# Single-residue variants of a minibinder against Bacillus 3-oxoacyl-ACP synthase

The starting design is a helical minibinder of 74 residues that rests mainly on its second and third helices against the target, 3-oxoacyl-ACP synthase from Bacillus.

Target sequence: MKNANMPKGRGMVKWQPFASMPEQFVCIKEMIQEQTKVPRPILTQDAKERIENKLLISYLGEEEVLLTYYKEGYLYKNYITVADINPLNKTITCTDAFHNQRMFKFFDVIEVN

Starting design: SPPEASLTPAQRKILSRIAAIIIMRAEEGRLPTRGDLERAVRAMVARIRRPMRGLSDEEAIEIGWEMFRRILAQ

Predicted starting complex, target first:
Amino acid sequence: MKNANMPKGRGMVKWQPFASMPEQFVCIKEMIQEQTKVPRPILTQDAKERIENKLLISYLGEEEVLLTYYKEGYLYKNYITVADINPLNKTITCTDAFHNQRMFKFFDVIEVN
Amino acid sequence: SPPEASLTPAQRKILSRIAAIIIMRAEEGRLPTRGDLERAVRAMVARIRRPMRGLSDEEAIEIGWEMFRRILAQ
Repeated sequence: MKNANMPKGRGMVKWQPFASMPEQFVCIKEMIQEQTKVPRPILTQDAKERIENKLLISYLGEEEVLLTYYKEGYLYKNYITVADINPLNKTITCTDAFHNQRMFKFFDVIEVN
Repeated sequence: SPPEASLTPAQRKILSRIAAIIIMRAEEGRLPTRGDLERAVRAMVARIRRPMRGLSDEEAIEIGWEMFRRILAQ
């Protein structure tokens, strides 16, 4: 029931008859990027498990990772190393590339690469 | 189950942090299960086998689950 609005059509590319399919696709991406805010991404269980594993590896191995997080309508990306995991507050403490400490709510973490 | 006191410092760190990160998955009305912890322990042991030598997967899961319950009770 939740996804009753799923599109019945083919891909967006099939219905873009204008002068250049790659250029039309770039224009659509630019229009989306011109919108200042996006909704919070919905994470599958598999995505959450991948995030958890990569955060653990960063913490245990002191390995830098690219963290994507959501805040107030925007997605941000920073290279960080996980320095602490706080289950009581559901936060992680990280050191960024400039040696500043940063704290993130786990709920705000969208992707780790 | 072997007691937690028999773990090496590395084993204790690994299991306690697996338990901690699994707790961060907790959502409104939905707590992680023992199966979730079991899957996480097995995945991590498969990646870092050397520090976990001398501790079976089943022992690691049991100890990790006890750590999980202890953190959750705080």

Binder helix 2 lies across a largely nonpolar surface that includes target Leu55, Leu56, Tyr59 and Leu60 on a helix, and Ile85 and Pro87 on a neighboring strand and loop. Helix 3 sets Met44 against target Leu56 and Ile57. Binder Arg25, Glu27 and Arg39 form salt bridges with a charged patch made of target Lys48, Glu49 and Glu52.

All complexes described here are computed models, and the binding outcomes are predicted from them rather than measured. Each variant makes one replacement in the working design, the most favored binder up to that point.

1. The replacement p.Ile21Val shortens a helix 2 side chain that lies against target Glu52, Leu55 and Leu56. The variant is a poorer predicted binder, and the starting design is retained. Valine keeps target Glu52 and Leu56 and reaches Ile85 but loses Leu55, while the binder's Ala26 backbone loses a hydrogen bond to target Lys90. The smaller residue probably fits this site less snugly.

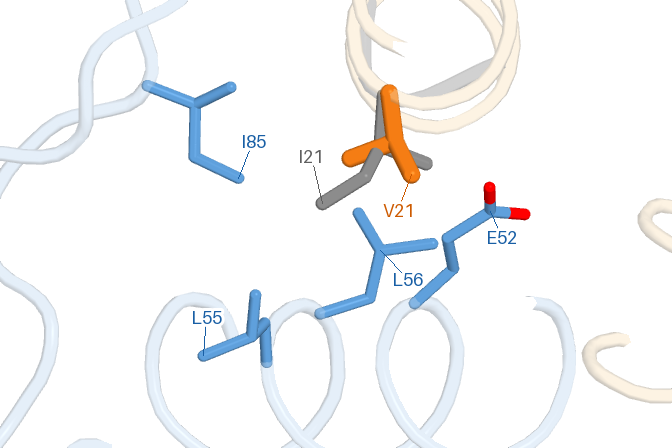
The p.Ile21Val site, with the old side chain in gray, the new one in orange, and target Glu52, Leu55, Leu56 and Ile85 in blue. Each close-up shows one of several predicted models, with close polar atoms joined by dashes; some don't hold up in repeat predictions, and the text doesn't count them.

2. In p.Arg17Ala, helix 2 gives up an arginine that contacts target Tyr59 and hydrogen-bonds to the backbone of target Ile85. The change is expected to enhance affinity and enters the working design. Alanine keeps the Tyr59 contact without the hydrogen bond, so the contacts do not explain the gain. A small, helix-favoring residue may suit this nonpolar surface better than a long, charged one.

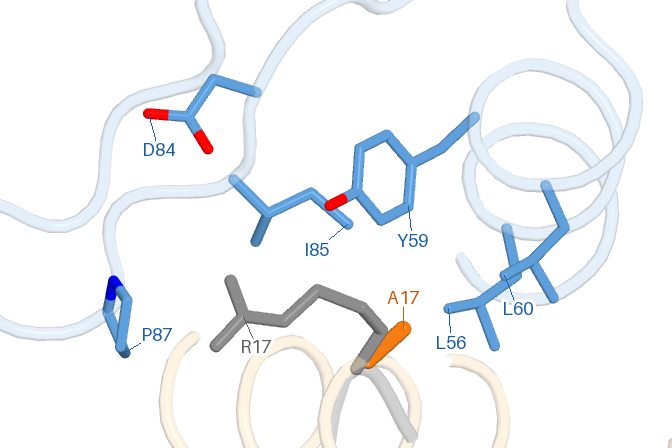
The p.Arg17Ala site with target Leu56, Tyr59, Leu60 and Ile85.

3. Binder Ile18, on helix 2, only grazes target Leu56, and p.Ile18Val trims it by one carbon. This is predicted to be harmless but offers no gain, so isoleucine stays. Valine makes the same glancing contact, suggesting that the extra carbon contributes little.

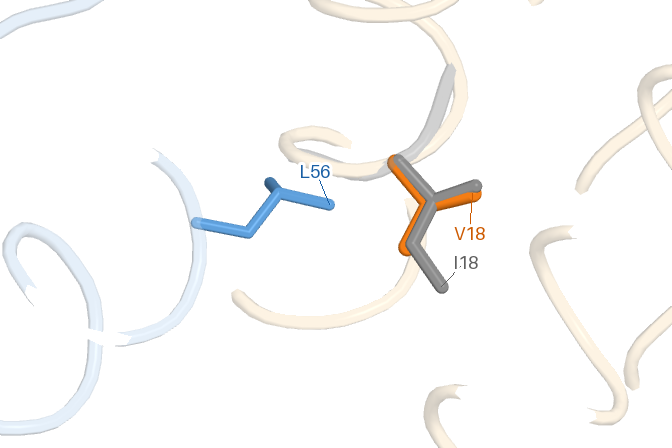
The p.Ile18Val replacement beside target Leu56.

4. On helix 4, p.Ile71Glu puts a charge in place of a nonpolar side chain resting on target Pro87. Predicted binding is essentially unchanged, and the variant is set aside. Glutamate only brushes Pro87, while binder Ile48 settles against target Leu60. The original contact appears dispensable, although the new one may compensate.

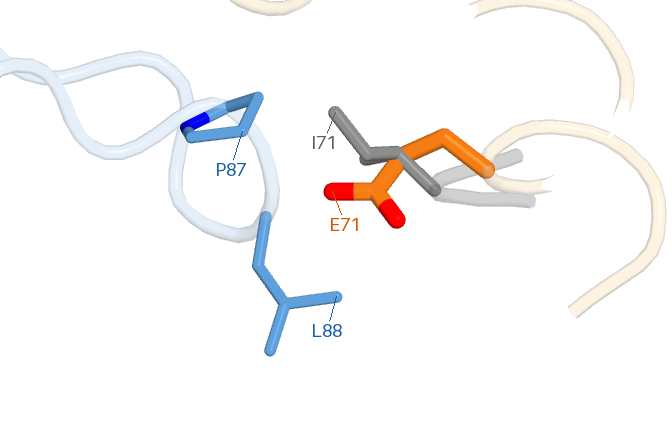
The p.Ile71Glu replacement near target Pro87 and Leu88.

5. The replacement p.Ile22His alters a helix 2 residue in marginal contact with target Glu52. The calculation disfavors it, and Ile22 is kept. Histidine finds no consistent partner on the target. Binder Ile21 loses target Leu55, and the backbone hydrogen bond to target Lys90 shifts from binder Ala26 to Ile23. The cost may therefore be indirect, arising from how the helix sits.

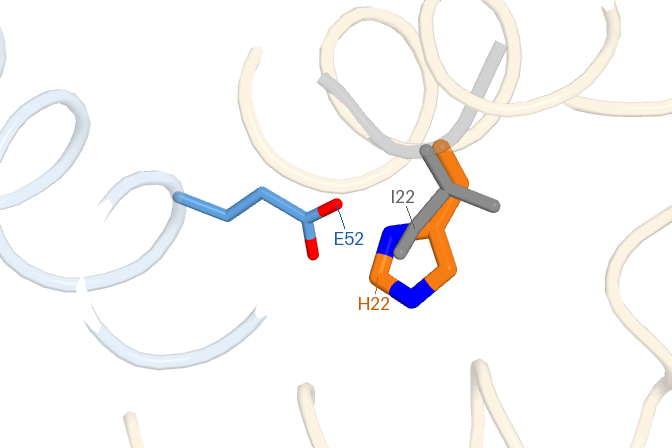
The p.Ile22His site with target Glu52.

6. With p.Ile21Leu, an isomer replaces the isoleucine that now touches target Glu52, Leu55, Leu56 and Ile85. The result is a much poorer predicted binder and is not carried forward. Of those partners, leucine retains only Leu56 and Ile85. Because size and hydrophobicity hardly change, the position of the side-chain branch probably matters.

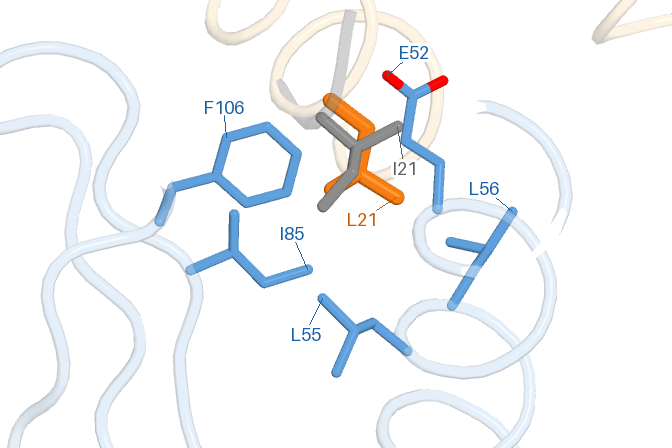
The p.Ile21Leu replacement among target Glu52, Leu55, Leu56, Ile85 and Phe106.

7. Near the end of helix 2, Met24 nestles among target Ile85, Lys90, Thr91 and Phe106, and p.Met24Trp substitutes a large aromatic ring system. This is expected to reduce affinity sharply, so methionine remains. Tryptophan adds target Pro87 and Ile92 and hydrogen-bonds to the Pro87 backbone. However, binder Ile21, Ala26 and Ile71 lose their links to target Leu55, Lys90 and Pro87, respectively. The rigid bulk likely displaces neighboring parts of the interface.

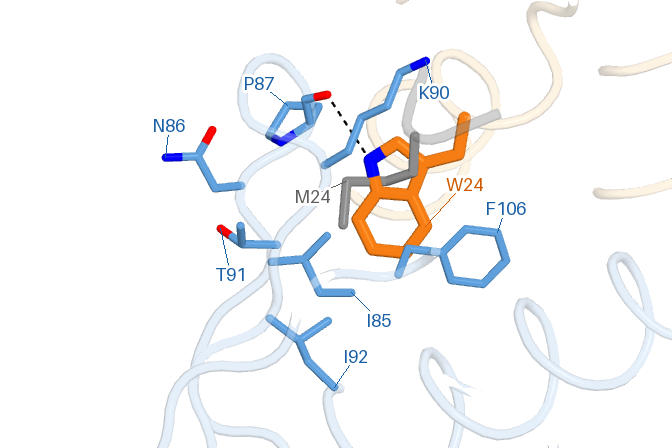
The p.Met24Trp site with target Ile85, Pro87, Lys90, Ile92 and Phe106.

8. In p.Ile23Ala, a helix 2 side chain that leans on target Pro87 is cut to a methyl group. The variant is a better predicted binder and becomes the working design. Alanine only skims target Pro87 and Lys90, but the backbone of binder Met24 gains a hydrogen bond to Lys90. Less bulk may let the end of the helix settle more comfortably against the target.

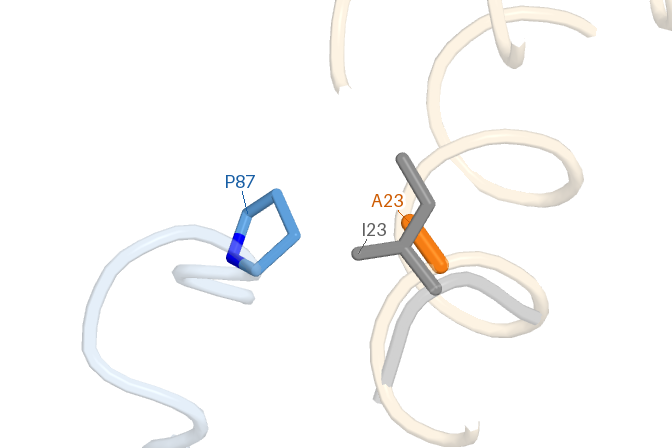
The p.Ile23Ala replacement beside target Pro87.

9. The replacement p.Arg25Glu reverses the charge of a helix 2 residue that lies against target Glu52 and forms a salt bridge with it. It is expected neither to help nor to hurt, and arginine stays. Glutamate remains against Glu52 despite the like charge, and binder Met24 loses its backbone hydrogen bond to target Lys90. Neither the salt bridge nor that bond seems decisive.

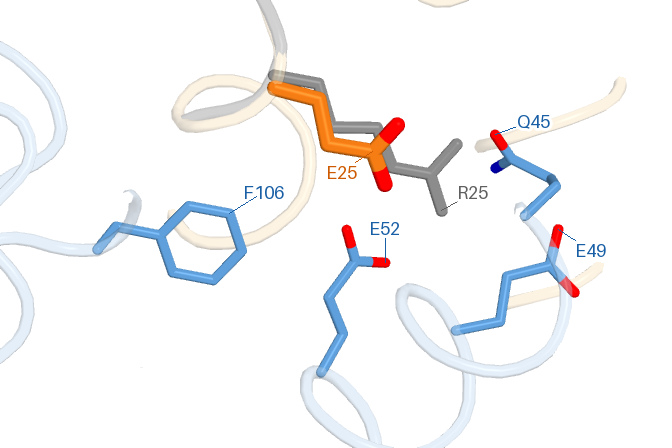
The p.Arg25Glu site with target Gln45, Glu49, Glu52 and Phe106.

10. Binder Ile48, in the loop after helix 3, makes only slight contact with target Leu60, and p.Ile48Phe enlarges it. The calculation favors this replacement, which joins Ala17 and Ala23 in the working design. The ring lies against target Ile57, Leu60 and Gly61, and binder Glu27 regains a salt bridge to target Lys48. Phenylalanine probably covers nonpolar surface that isoleucine hardly reaches.

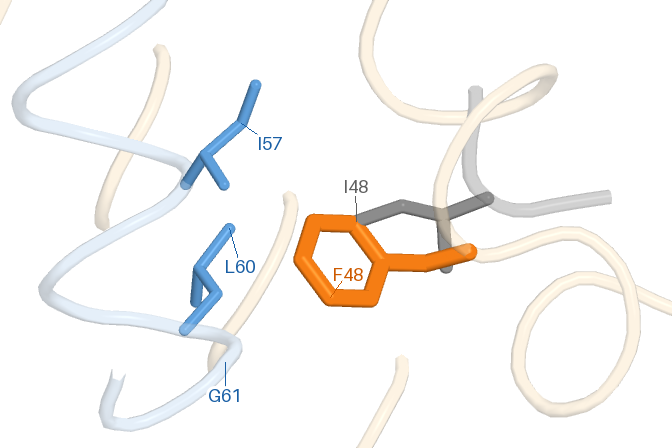
The p.Ile48Phe replacement with target Ile57, Leu60 and Gly61.

11. With p.Arg25Asn, a short neutral amide replaces the arginine paired with target Glu52. Predicted affinity stays about level, and the working design is unchanged. Asparagine hydrogen-bonds to Glu52 and touches target Phe106. Positive, negative and neutral residues thus fare alike here, perhaps because water screens the charges.

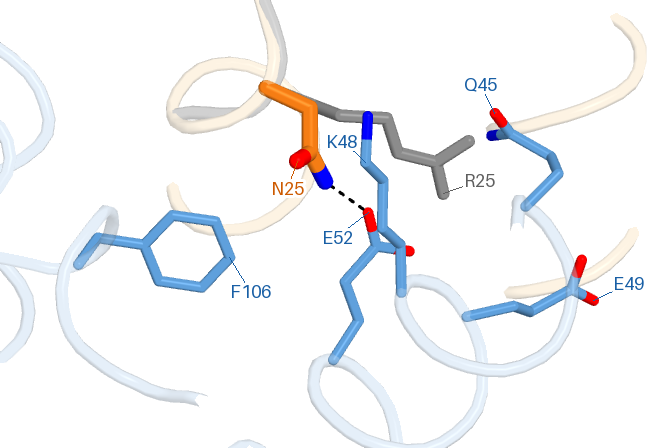
The p.Arg25Asn site with target Lys48, Glu49, Glu52 and Phe106.

12. On helix 2, p.Lys13Arg exchanges one basic residue for another where lysine lies along target Tyr59 and Leu60. The calculation shows no clear preference, so lysine is kept. Arginine preserves both contacts and adds hydrogen bonds to the Tyr59 side chain and backbone. These may do little more than replace bonds to water.

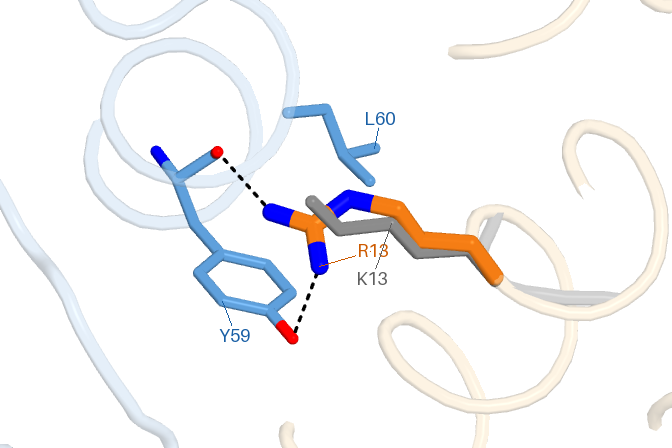
The p.Lys13Arg replacement beside target Tyr59 and Leu60.

13. The replacement p.Ile21Tyr introduces a phenol ring where isoleucine meets target Glu52, Leu55, Leu56 and Ile85. It is predicted to be very harmful and is dropped. Tyrosine keeps those partners and extends to target Ile92 and Phe106, but binder Ile18 loses target Leu56 and binder Met24 loses target Thr91. Together with valine and leucine, this suggests a site that selects for shape, and that the ring overfills it.

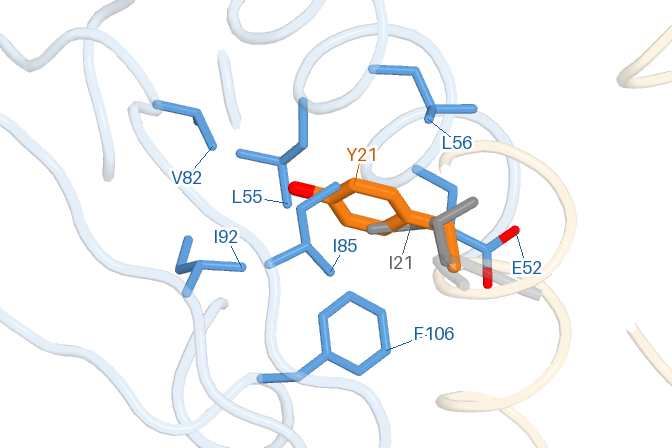
The p.Ile21Tyr site with target Glu52, Leu55, Leu56, Ile85, Ile92 and Phe106.

14. Binder Ala40, on helix 3, scarcely reaches target Asn53, and p.Ala40His gives it a polar ring. Expected affinity is about the same, and alanine remains. Histidine contacts target Glu49, Glu52, Asn53 and Leu56, with a hydrogen bond to Glu52. The cost of stripping water from these polar groups may cancel the added contact.

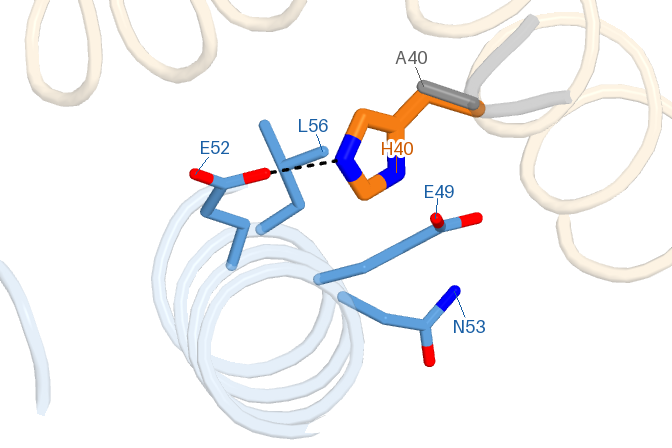
The p.Ala40His replacement among target Glu49, Glu52, Asn53 and Leu56.

15. In p.Met24Lys, a charged chain replaces the methionine now surrounded by target Ile85, Asn86, Pro87, Lys90, Thr91 and Phe106. The change is expected to hurt and is not adopted. Lysine forms a salt bridge with target Glu52 and keeps only Phe106 of the former partners, while binder Ala26 loses its hydrogen bond to target Lys90. The charge likely draws the side chain out of the pocket that methionine fills.

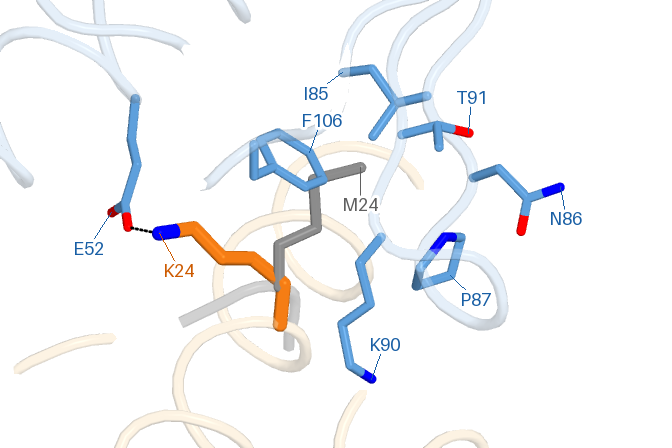
The p.Met24Lys site with target Glu52, Ile85, Pro87, Lys90 and Phe106.

16. The replacement p.Lys13Ile puts a branched nonpolar residue where lysine contacts target Tyr59 and Leu60. It is predicted to be neutral, and Lys13 stays. Isoleucine loses Tyr59 and only brushes Leu60. Since neither adding nor removing contacts here shifts the prediction appreciably, the position appears peripheral.

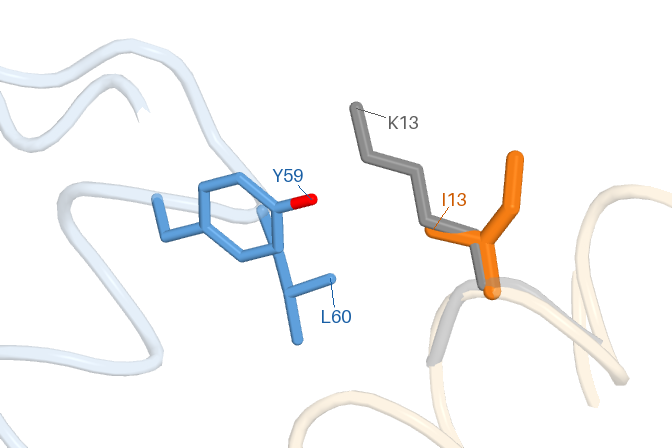
The p.Lys13Ile replacement beside target Tyr59 and Leu60.

The best design overall is variant 10, which combines p.Arg17Ala, p.Ile23Ala and p.Ile48Phe. It is a far better predicted binder than the starting design, and its interface is modeled with confidence.

Final design: SPPEASLTPAQRKILSAIAAIIAMRAEEGRLPTRGDLERAVRAMVARFRRPMRGLSDEEAIEIGWEMFRRILAQ

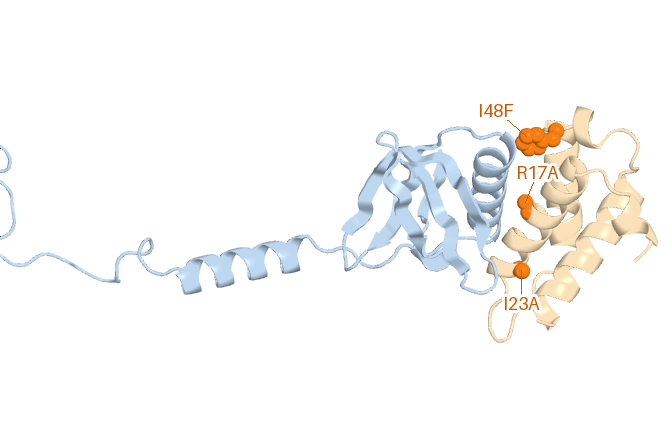
The final complex, with the target in pale blue, the binder in pale orange, and the side chains of binder Ala17, Ala23 and Phe48 as orange spheres.

For this target, the predictions favor an interface carried by closely fitted nonpolar side chains. Binder position 21 prefers isoleucine against target Leu55, Leu56 and Ile85. Position 24 prefers flexible, uncharged methionine among target Ile85, Pro87 and Phe106, and position 48 benefits from an aromatic ring over target Ile57, Leu60 and Gly61. Small alanines are favored at binder positions 17 and 23, facing target Tyr59 and Pro87, respectively.

Binder positions 13, 18, 25, 40 and 71 tolerate the replacements tried, and new hydrogen bonds at 13, 25 and 40 bring no clear predicted gain. The calculations argue against shrinking, reshaping or enlarging binder Ile21, putting great bulk or a positive charge at Met24, or exchanging Ile22 for histidine, even when the model shows new contacts as a result.